# Side-chain changes in a minibinder against a Dinghuibacter response regulator receiver domain protein

The target was a response regulator receiver domain-containing protein from Dinghuibacter.

Target sequence: MKKVLVIDDEVDFCLLMKQFLQRKGYAVEIAHTLAEGLDKLQEYHPDLVFLDNNLPDGTGWEMAFSLMRLHPKLKINLISAFKNLMTPVDSQQVRVLEKPVSFSALEAYLY

Starting binder sequence: SIEELRALRRLIKKMIRQAKRFIEKNKRELAMLKREGAPKEEIRNAARVVRKAEAFLRHLQRKLRETEEELAAQ

Modelled complex:
């Protein structure tokens, strides 16, 4: 079973994401801060992370670059209101989703 | 609108400052890794992150210039 970690401080969004991903057959963990997300990365060993760019304790794009260094096989979906500003963040490892997130389109961002 | 362009300019300037600080921090870490004789793969990964962050900074600087040109045309 593929494992997903959702890092986002919006509780309702996290719950909707978890329900959607569980229906698609994923195991799901949630974190609401970057620090909590890092702890769960170590414990949970996810195959995929959905990472919001605006978190209480920092920015997602900075964490995505750090994770590229530390976890080179991890796949990251960075969620941002400003995809045009994030274009160079896109890579085979890091993909950028624009807010608002369409669940009908989310399937393209699963592995 | 002018209000939206001004807000975008402020956001891009903030992101440029964040990117510059990130690059400086990671260049220092890269230099430390080289000095300490870290594994080649670790050095390559750190260098790759610096290069991508520098490309991101250049992109933001380009977007800032475009936004400022649009504001000047108002």
């Amino acid at each position: 079973m593929k494992k997903v970690l959702v890092i986002d401080d919006e509780v309702d969004f996290c719950l909707l994401m978890k329900q959607f991903l569980q229906r698609k057959g994923y195991a799901v963990e949630i974190a609401h801060t970057l620090a909590e997300g890092l702890d769960k990365l170590q414990e949970y060993h996810p195959d995929l992370v959905f990472l919001d760019n605006n978190l209480p304790d920092g920015t997602g794009w900075e964490m995505a670059f750090s994770l590229m260094r530390l976890h080179p096989k991890l796949k990251i979906n960075l969620i941002s209101a400003f995809k045009n500003l994030m274009t160079p963040v896109d890579s085979q490892q890091v993909r950028v989703l624009e807010k608002p997130v369409s669940f009908s389109a989310l399937e393209a961002y699963l592995y | 609108s002018i209000e939206e362009l001004r807000a975008l300019r402020r956001l891009i300037k903030k992101m440029i400052r964040q990117a510059k600080r990130f690059i400086e921090k990671n260049k220092r870490e890269l230099a430390m890794l080289k000095r300490e004789g870290a594994p080649k793969e670790e050095i390559r990964n750190a260098a790759r992150v610096v290069r991508k962050a520098e490309a991101f900074l250049r992109h933001l600087q380009r977007k800032l210039r475009e936004t400022e040109e649009e504001l000047a045309a108002q």

All structures and outcomes below were computed predictions, and none was measured in a laboratory.

## 1. Phe22Arg

Phe22, in the binder's first helix, packed against target Trp61, Glu62 and Phe65. Changing it to arginine was a large loss for predicted binding, and the parent, the best design so far, was kept. The variant could not be placed reliably on the target. A flexible, charged chain was probably a poor substitute for a flat ring beside the target's aromatics, even with Glu62 nearby.

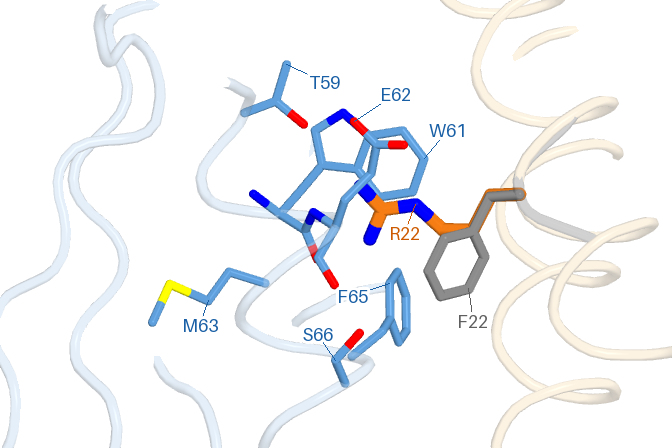
Phe22Arg overlaid on the parent's pose near target Trp61, Glu62 and Phe65, with the old side chain gray, the new one orange and target residues blue. Only one of the repeated predictions is pictured each time, with dashes for its possible hydrogen bonds; the discussion ignores those that don't recur across predictions.

## 2. Phe56Met

The binder was changed by Phe56Met, in the second helix, where the ring lay against target Trp61, Phe65, Met86, Pro88 and Val89. No net effect on binding was predicted, and the change was not kept. Methionine reached the same residues, and binder Ala53 gained packing with target Phe65. In this parent, a flexible nonpolar chain apparently served about as well as the ring.

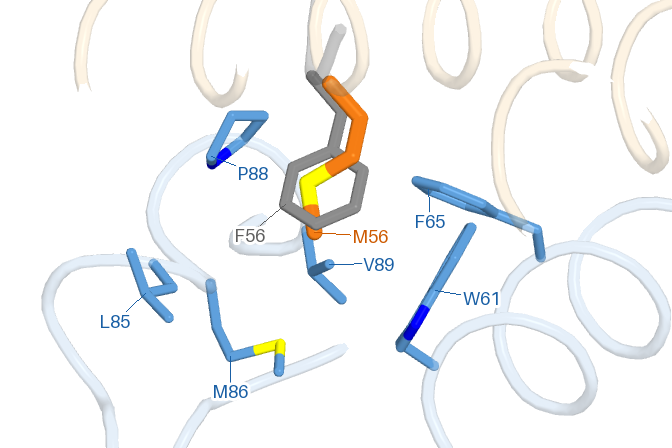
Phe56Met with target Trp61, Phe65, Met86, Pro88 and Val89.

## 3. Ala19Tyr

Ala19, in the binder's first helix, rested against target Trp61. For this binder, Ala19Tyr greatly hindered modelled binding and was discarded. No dependable arrangement of the complex emerged. The space beside Trp61 probably accommodated a methyl group but not a bulky ring.

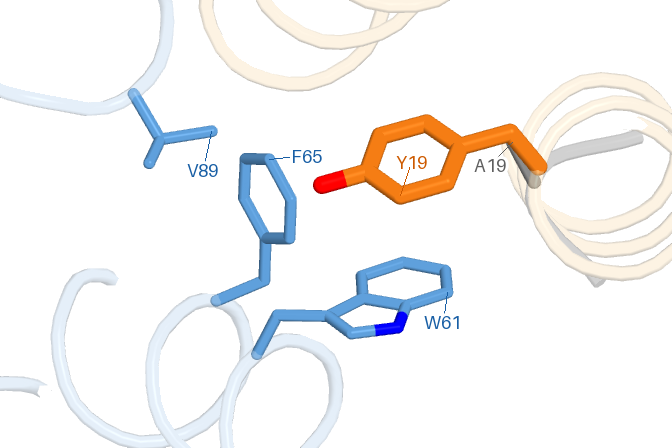
Ala19Tyr with target Trp61, Phe65 and Val89.

## 4. Phe56Tyr

Phe56Tyr added a hydroxyl to the binder ring that contacted target Trp61, Phe65, Met86, Pro88 and Val89. It was expected to make binding weaker, so the parent stood. The variant's position on the target was uncertain. The hydroxyl may have crowded this nonpolar site or been buried without a hydrogen-bond partner.

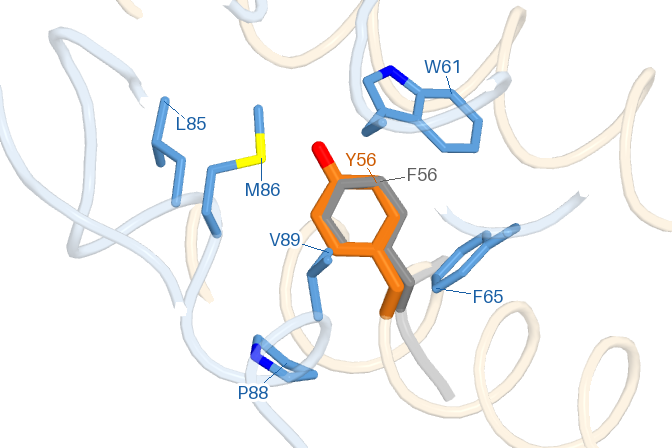
Phe56Tyr with target Trp61, Phe65, Met86, Pro88 and Val89.

## 5. Leu8Met

Leu8, early in the binder's first helix, only grazed target Leu85. Leu8Met was binding-neutral in the prediction and was not retained. Methionine packed against target Phe82, but trading one nonpolar chain for another at the interface's edge seemed to matter little.

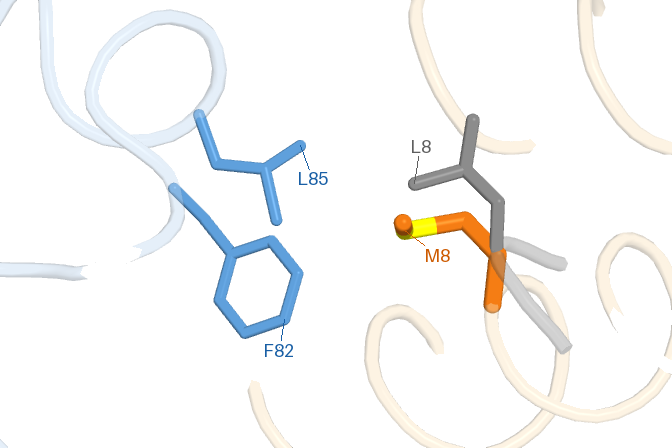
Leu8Met with target Phe82 and Leu85.

## 6. Ala53Leu

The binder was changed by Ala53Leu, at a second-helix position that had only slight contact with target Phe65. Enhanced binding was predicted, and this variant became the parent.

Leu53 packed against Phe65, probably filling space that alanine had left open. Binder Asn45 gained hydrogen bonds to the backbone of target Met68 and Arg69, and binder Ala46 packed against Arg69. Meanwhile, binder Phe22 lost its packing with target Trp61, and binder Lys52 its packing with Phe65, suggesting a small shift in how the helices sat.

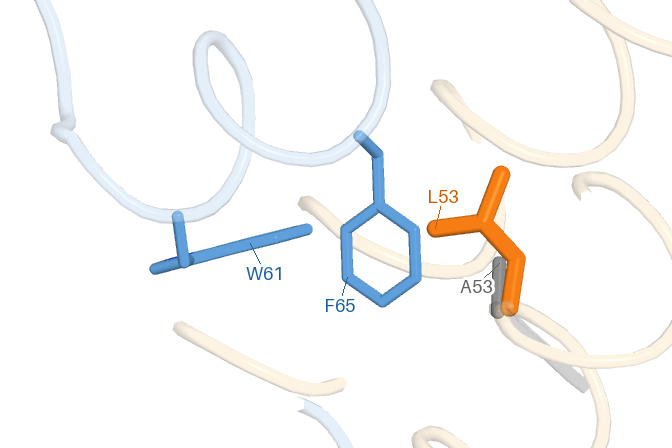
Ala53Leu with target Trp61 and Phe65.

## 7. Lys52Leu

Lys52, in the binder's second helix, now only brushed target Phe65, Met68, Pro88, Asp90 and Ser91. For this binder, Lys52Leu greatly helped predicted binding, and it was carried forward with Leu53.

Leucine itself made only light contact with Phe65, Met68 and Pro88. Elsewhere, binder Asn45 packed against target Pro72 and binder Arg48 formed a hydrogen bond to target Gln93, while binder Val49 lost its packing with Phe65. Removing a charge from mostly nonpolar surroundings may have helped the helix settle, but leucine's own contacts did not explain so large a gain.

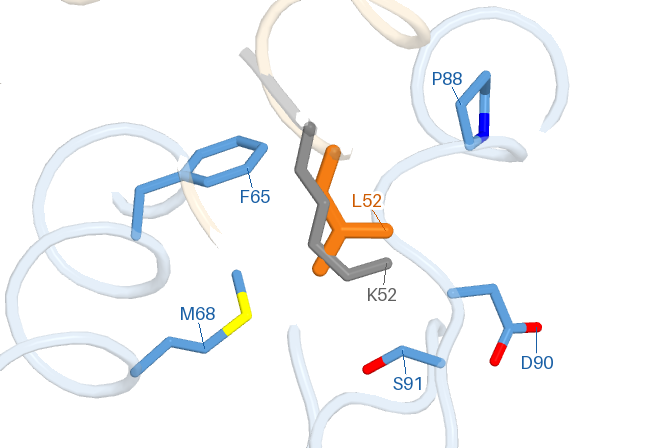
Lys52Leu with target Phe65, Met68, Pro88, Asp90 and Ser91.

## 8. Leu60Arg

Leu60, in the binder's second helix, made marginal contact with target Leu85. Adding Leu60Arg was expected to weaken binding, and the parent was kept.

Arginine packed against Leu85 and formed hydrogen bonds to the backbone of target Leu85 and Thr87, and binder Leu8 and Leu11 gained packing with Leu85. However, binder Phe56 lost target Pro88, and binder His59 lost both its packing with Leu85 and its hydrogen bond to the backbone of target Asn84. The new bonds apparently did not repay the disruption of established contacts.

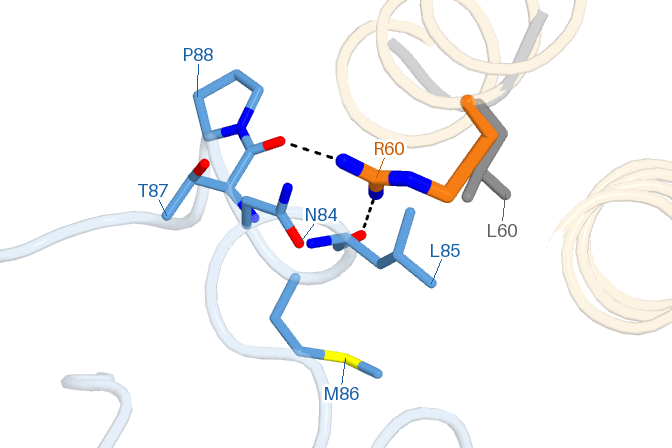
Leu60Arg with target Asn84, Leu85, Thr87 and Pro88.

## 9. Phe56Met

Phe56Met was tested again, now alongside Leu52 and Leu53, in a parent whose ring still touched target Trp61, Phe65, Met86, Pro88 and Val89. The change was a large loss for computed binding and was dropped.

Methionine no longer reached Met86 or Val89. Binder Met15 lost target Trp61 and binder Asn45 lost target Pro72, although binder Leu11 and Met15 gained target Leu85 and binder Val49 regained Phe65. The remodelled interface seemed to depend more on the full ring, so a change that was neutral in one parent was costly in another.

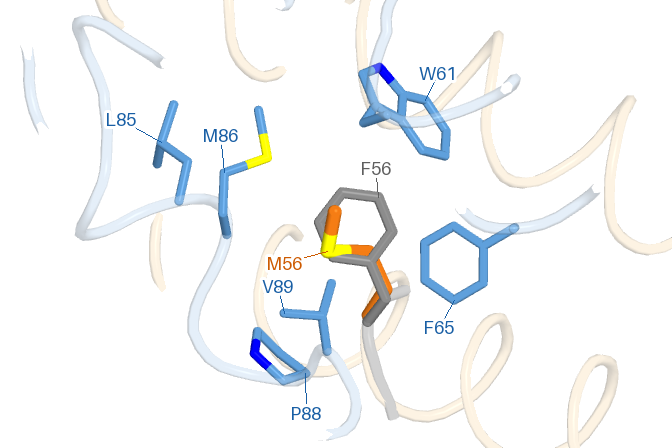
Phe56Met with target Trp61, Phe65, Met86, Pro88 and Val89.

## 10. Leu11Phe

The binder was changed by Leu11Phe, where the first helix packed against target Phe82. The prediction was impaired binding, and leucine was retained. Phenylalanine kept Phe82 and also reached target Leu85. The ring may have fitted awkwardly, but the contacts offered no clear explanation.

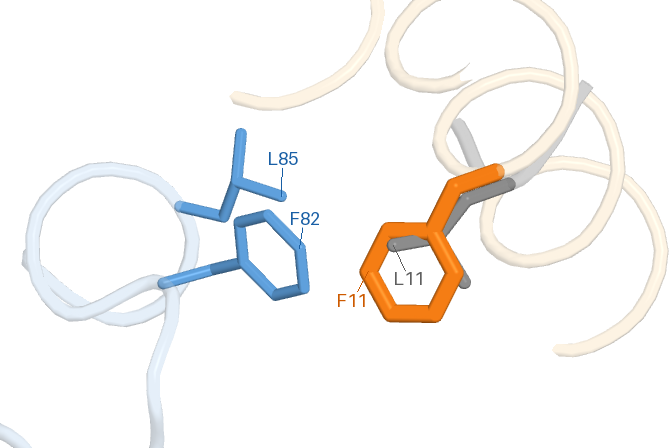
Leu11Phe with target Phe82 and Leu85.

## 11. Asn26Glu

Asn26, in the binder's first helix, skimmed target Arg69. For this binder, Asn26Glu was predicted to be binding-neutral and was not adopted. Glutamate packed against Arg69 and formed a salt bridge with it, but binder Lys25 also came close to that arginine. Repulsion between the positive charges may have offset the attraction.

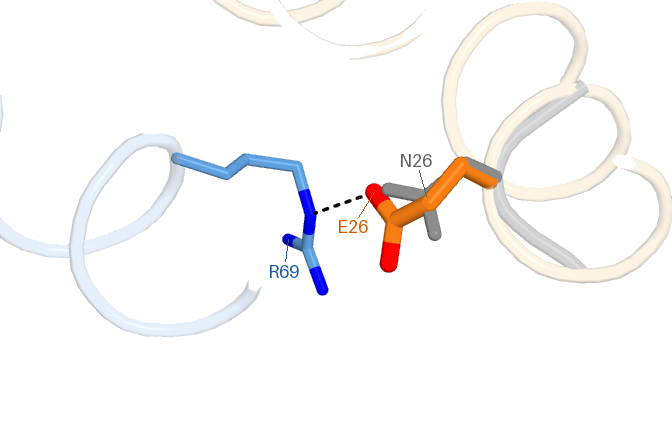
Asn26Glu with target Arg69.

## 12. Lys63Phe

Lys63, late in the binder's second helix, lay against target Leu85. Adding Lys63Phe made modelled binding weaker, leaving the parent in place. The ring packed against target Asn84 as well as Leu85, while binder Met15 lost target Met86. Lysine's carbon chain probably supplied enough nonpolar contact already, and the rigid ring may have disturbed nearby packing.

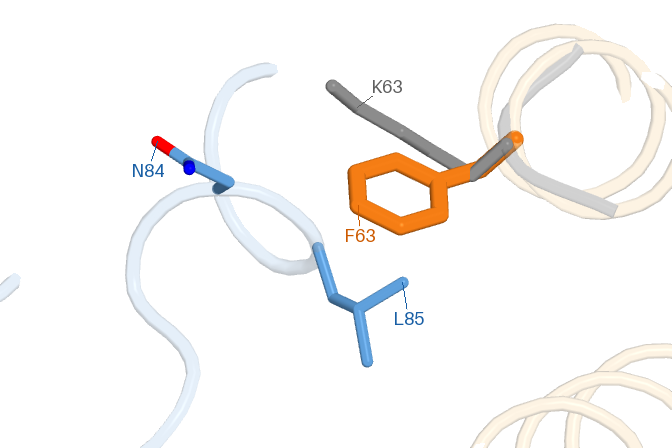
Lys63Phe with target Asn84 and Leu85.

## 13. Arg48Ile

Arg48, in the binder's second helix, formed a hydrogen bond to target Gln93. Arg48Ile was a large loss for predicted binding and was set aside.

Isoleucine made no lasting contact with the target. Binder Asn45 also lost its hydrogen bonds to the backbone of target Met68 and Arg69, and binder Met15 lost target Trp61, although binder Val49 regained target Phe65. Arginine's reach and polar tip probably anchored this part of the helix in a way that a short, branched chain could not.

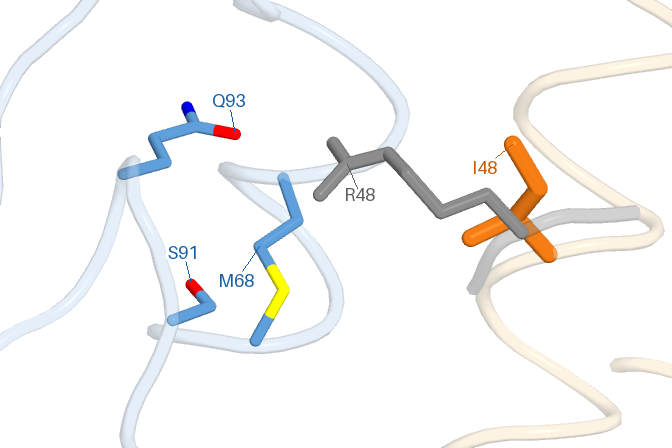
Arg48Ile with target Met68, Ser91 and Gln93.

## 14. Ile12Val

The binder was changed by Ile12Val, shortening a first-helix side chain that packed against target Leu85. No net effect on binding was computed, and isoleucine stayed. Valine preserved the contact, and binder Leu8 also packed against Leu85, perhaps compensating for the lost carbon.

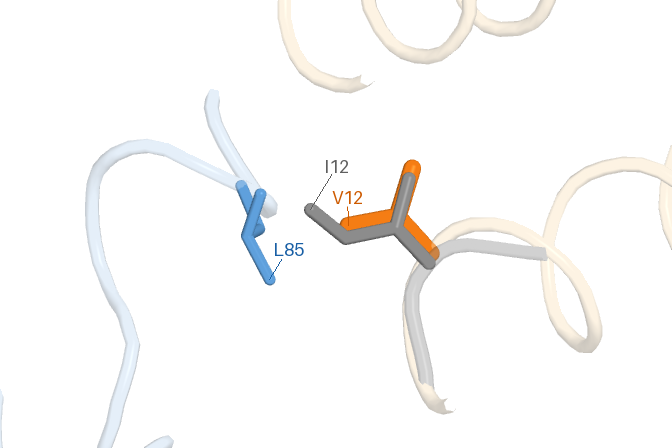
Ile12Val with target Leu85.

## 15. Ala19Val

In the current parent, binder Ala19 touched target Trp61 only lightly. For this binder, Ala19Val hindered predicted binding and was not kept. Valine packed against Trp61, but binder Met15 lost that same residue and binder Asn45 lost target Pro72. Together with the tyrosine variant, this suggested that added bulk at position 19 interfered with the seating of the helices.

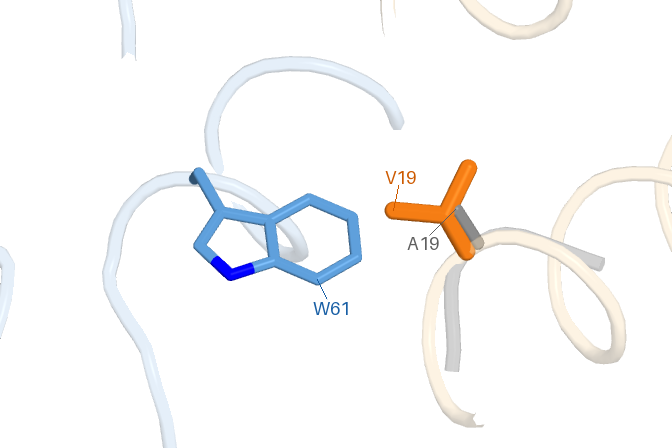
Ala19Val with target Trp61.

## 16. Phe22His

At this stage, binder Phe22 packed only against target Phe65. Adding Phe22His was expected to make binding tighter, and the variant became the parent.

Histidine packed against target Trp61 and Glu62 instead and formed a hydrogen bond to Glu62. Binder Gln18 also gained packing with Glu62. A compact polar ring probably suited this boundary between aromatic and acidic residues, combining the flat shape of phenylalanine with hydrogen bonding and avoiding the long, flexible chain of arginine.

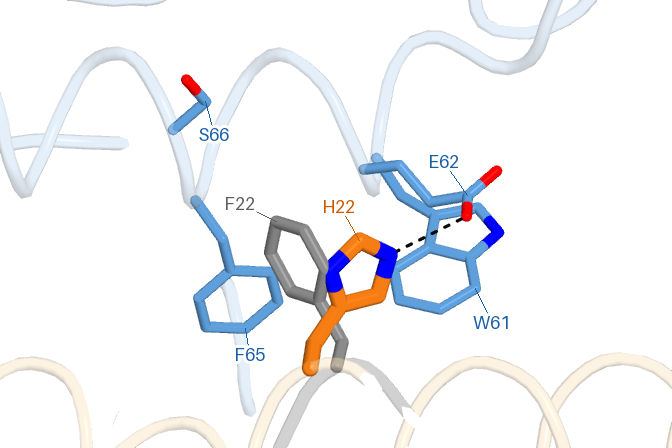
Phe22His with target Trp61, Glu62 and Phe65.

## 17. Phe56Tyr

Phe56Tyr was revisited in the parent carrying His22, Leu52 and Leu53, where Phe56 still contacted target Trp61, Phe65, Met86, Pro88 and Val89. The change was a large loss for predicted binding and was discarded. Once again, the complex could not be modelled with confidence, consistent with a nonpolar site that accommodated a hydroxyl poorly.

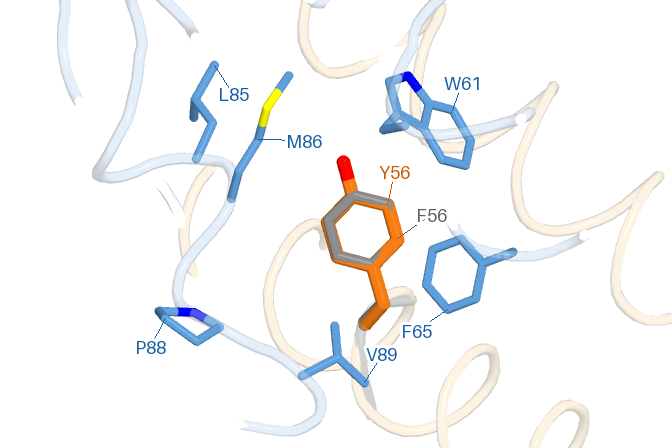
Phe56Tyr with target Trp61, Phe65, Met86, Pro88 and Val89.

## Final design and what the predictions favored

The best design was variant 16, which carried Phe22His/Lys52Leu/Ala53Leu. Its interface was modelled with confidence, and its predicted binding was far better than that of the starting binder.

Final binder sequence: SIEELRALRRLIKKMIRQAKRHIEKNKRELAMLKREGAPKEEIRNAARVVRLLEAFLRHLQRKLRETEEELAAQ

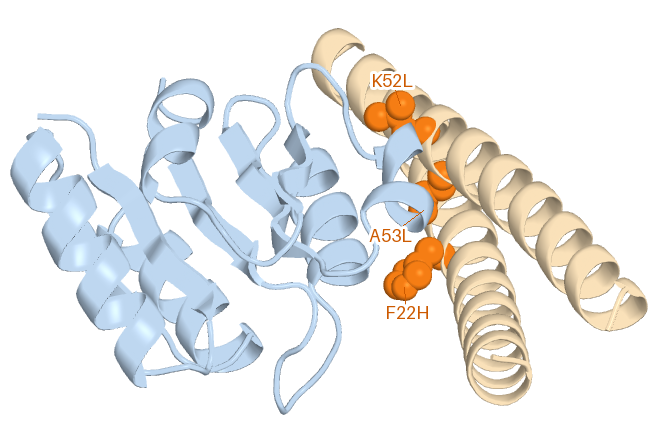
The final complex, with the target pale blue, the binder pale orange and the side chains that differ from the start as orange spheres.

The predictions favored a nonpolar center built on binder Phe56, set among target Trp61, Phe65, Met86, Pro88 and Val89. They favored leucine at binder position 53 against Phe65, and leucine over lysine at 52. Binder Met15 covered target Trp61 and Met86, while binder Leu11 met target Phe82, and binder Ile12, His59 and Lys63 surrounded target Leu85. Methionine at 8 and valine at 12 were tolerated without benefit.

Around this center, the predictions favored well-placed polar groups: a small hydrogen-bonding ring at binder position 22 for target Glu62, and a long arginine at 48 for target Gln93. Binder Asn45 bonded to the backbone of target Met68 and Arg69, and binder His59 to that of target Asn84. Binder Glu29 paired with target Arg69, where an additional glutamate at 26 brought no predicted gain.

The predictions disfavored enlarging binder Ala19, placing arginine at 22 or 60, phenylalanine at 11 or 63, or isoleucine at 48. At 56 they disfavored tyrosine and, once Leu52 and Leu53 were present, methionine. Extra contacts at a changed residue were not enough in themselves, particularly when its neighbors lost theirs.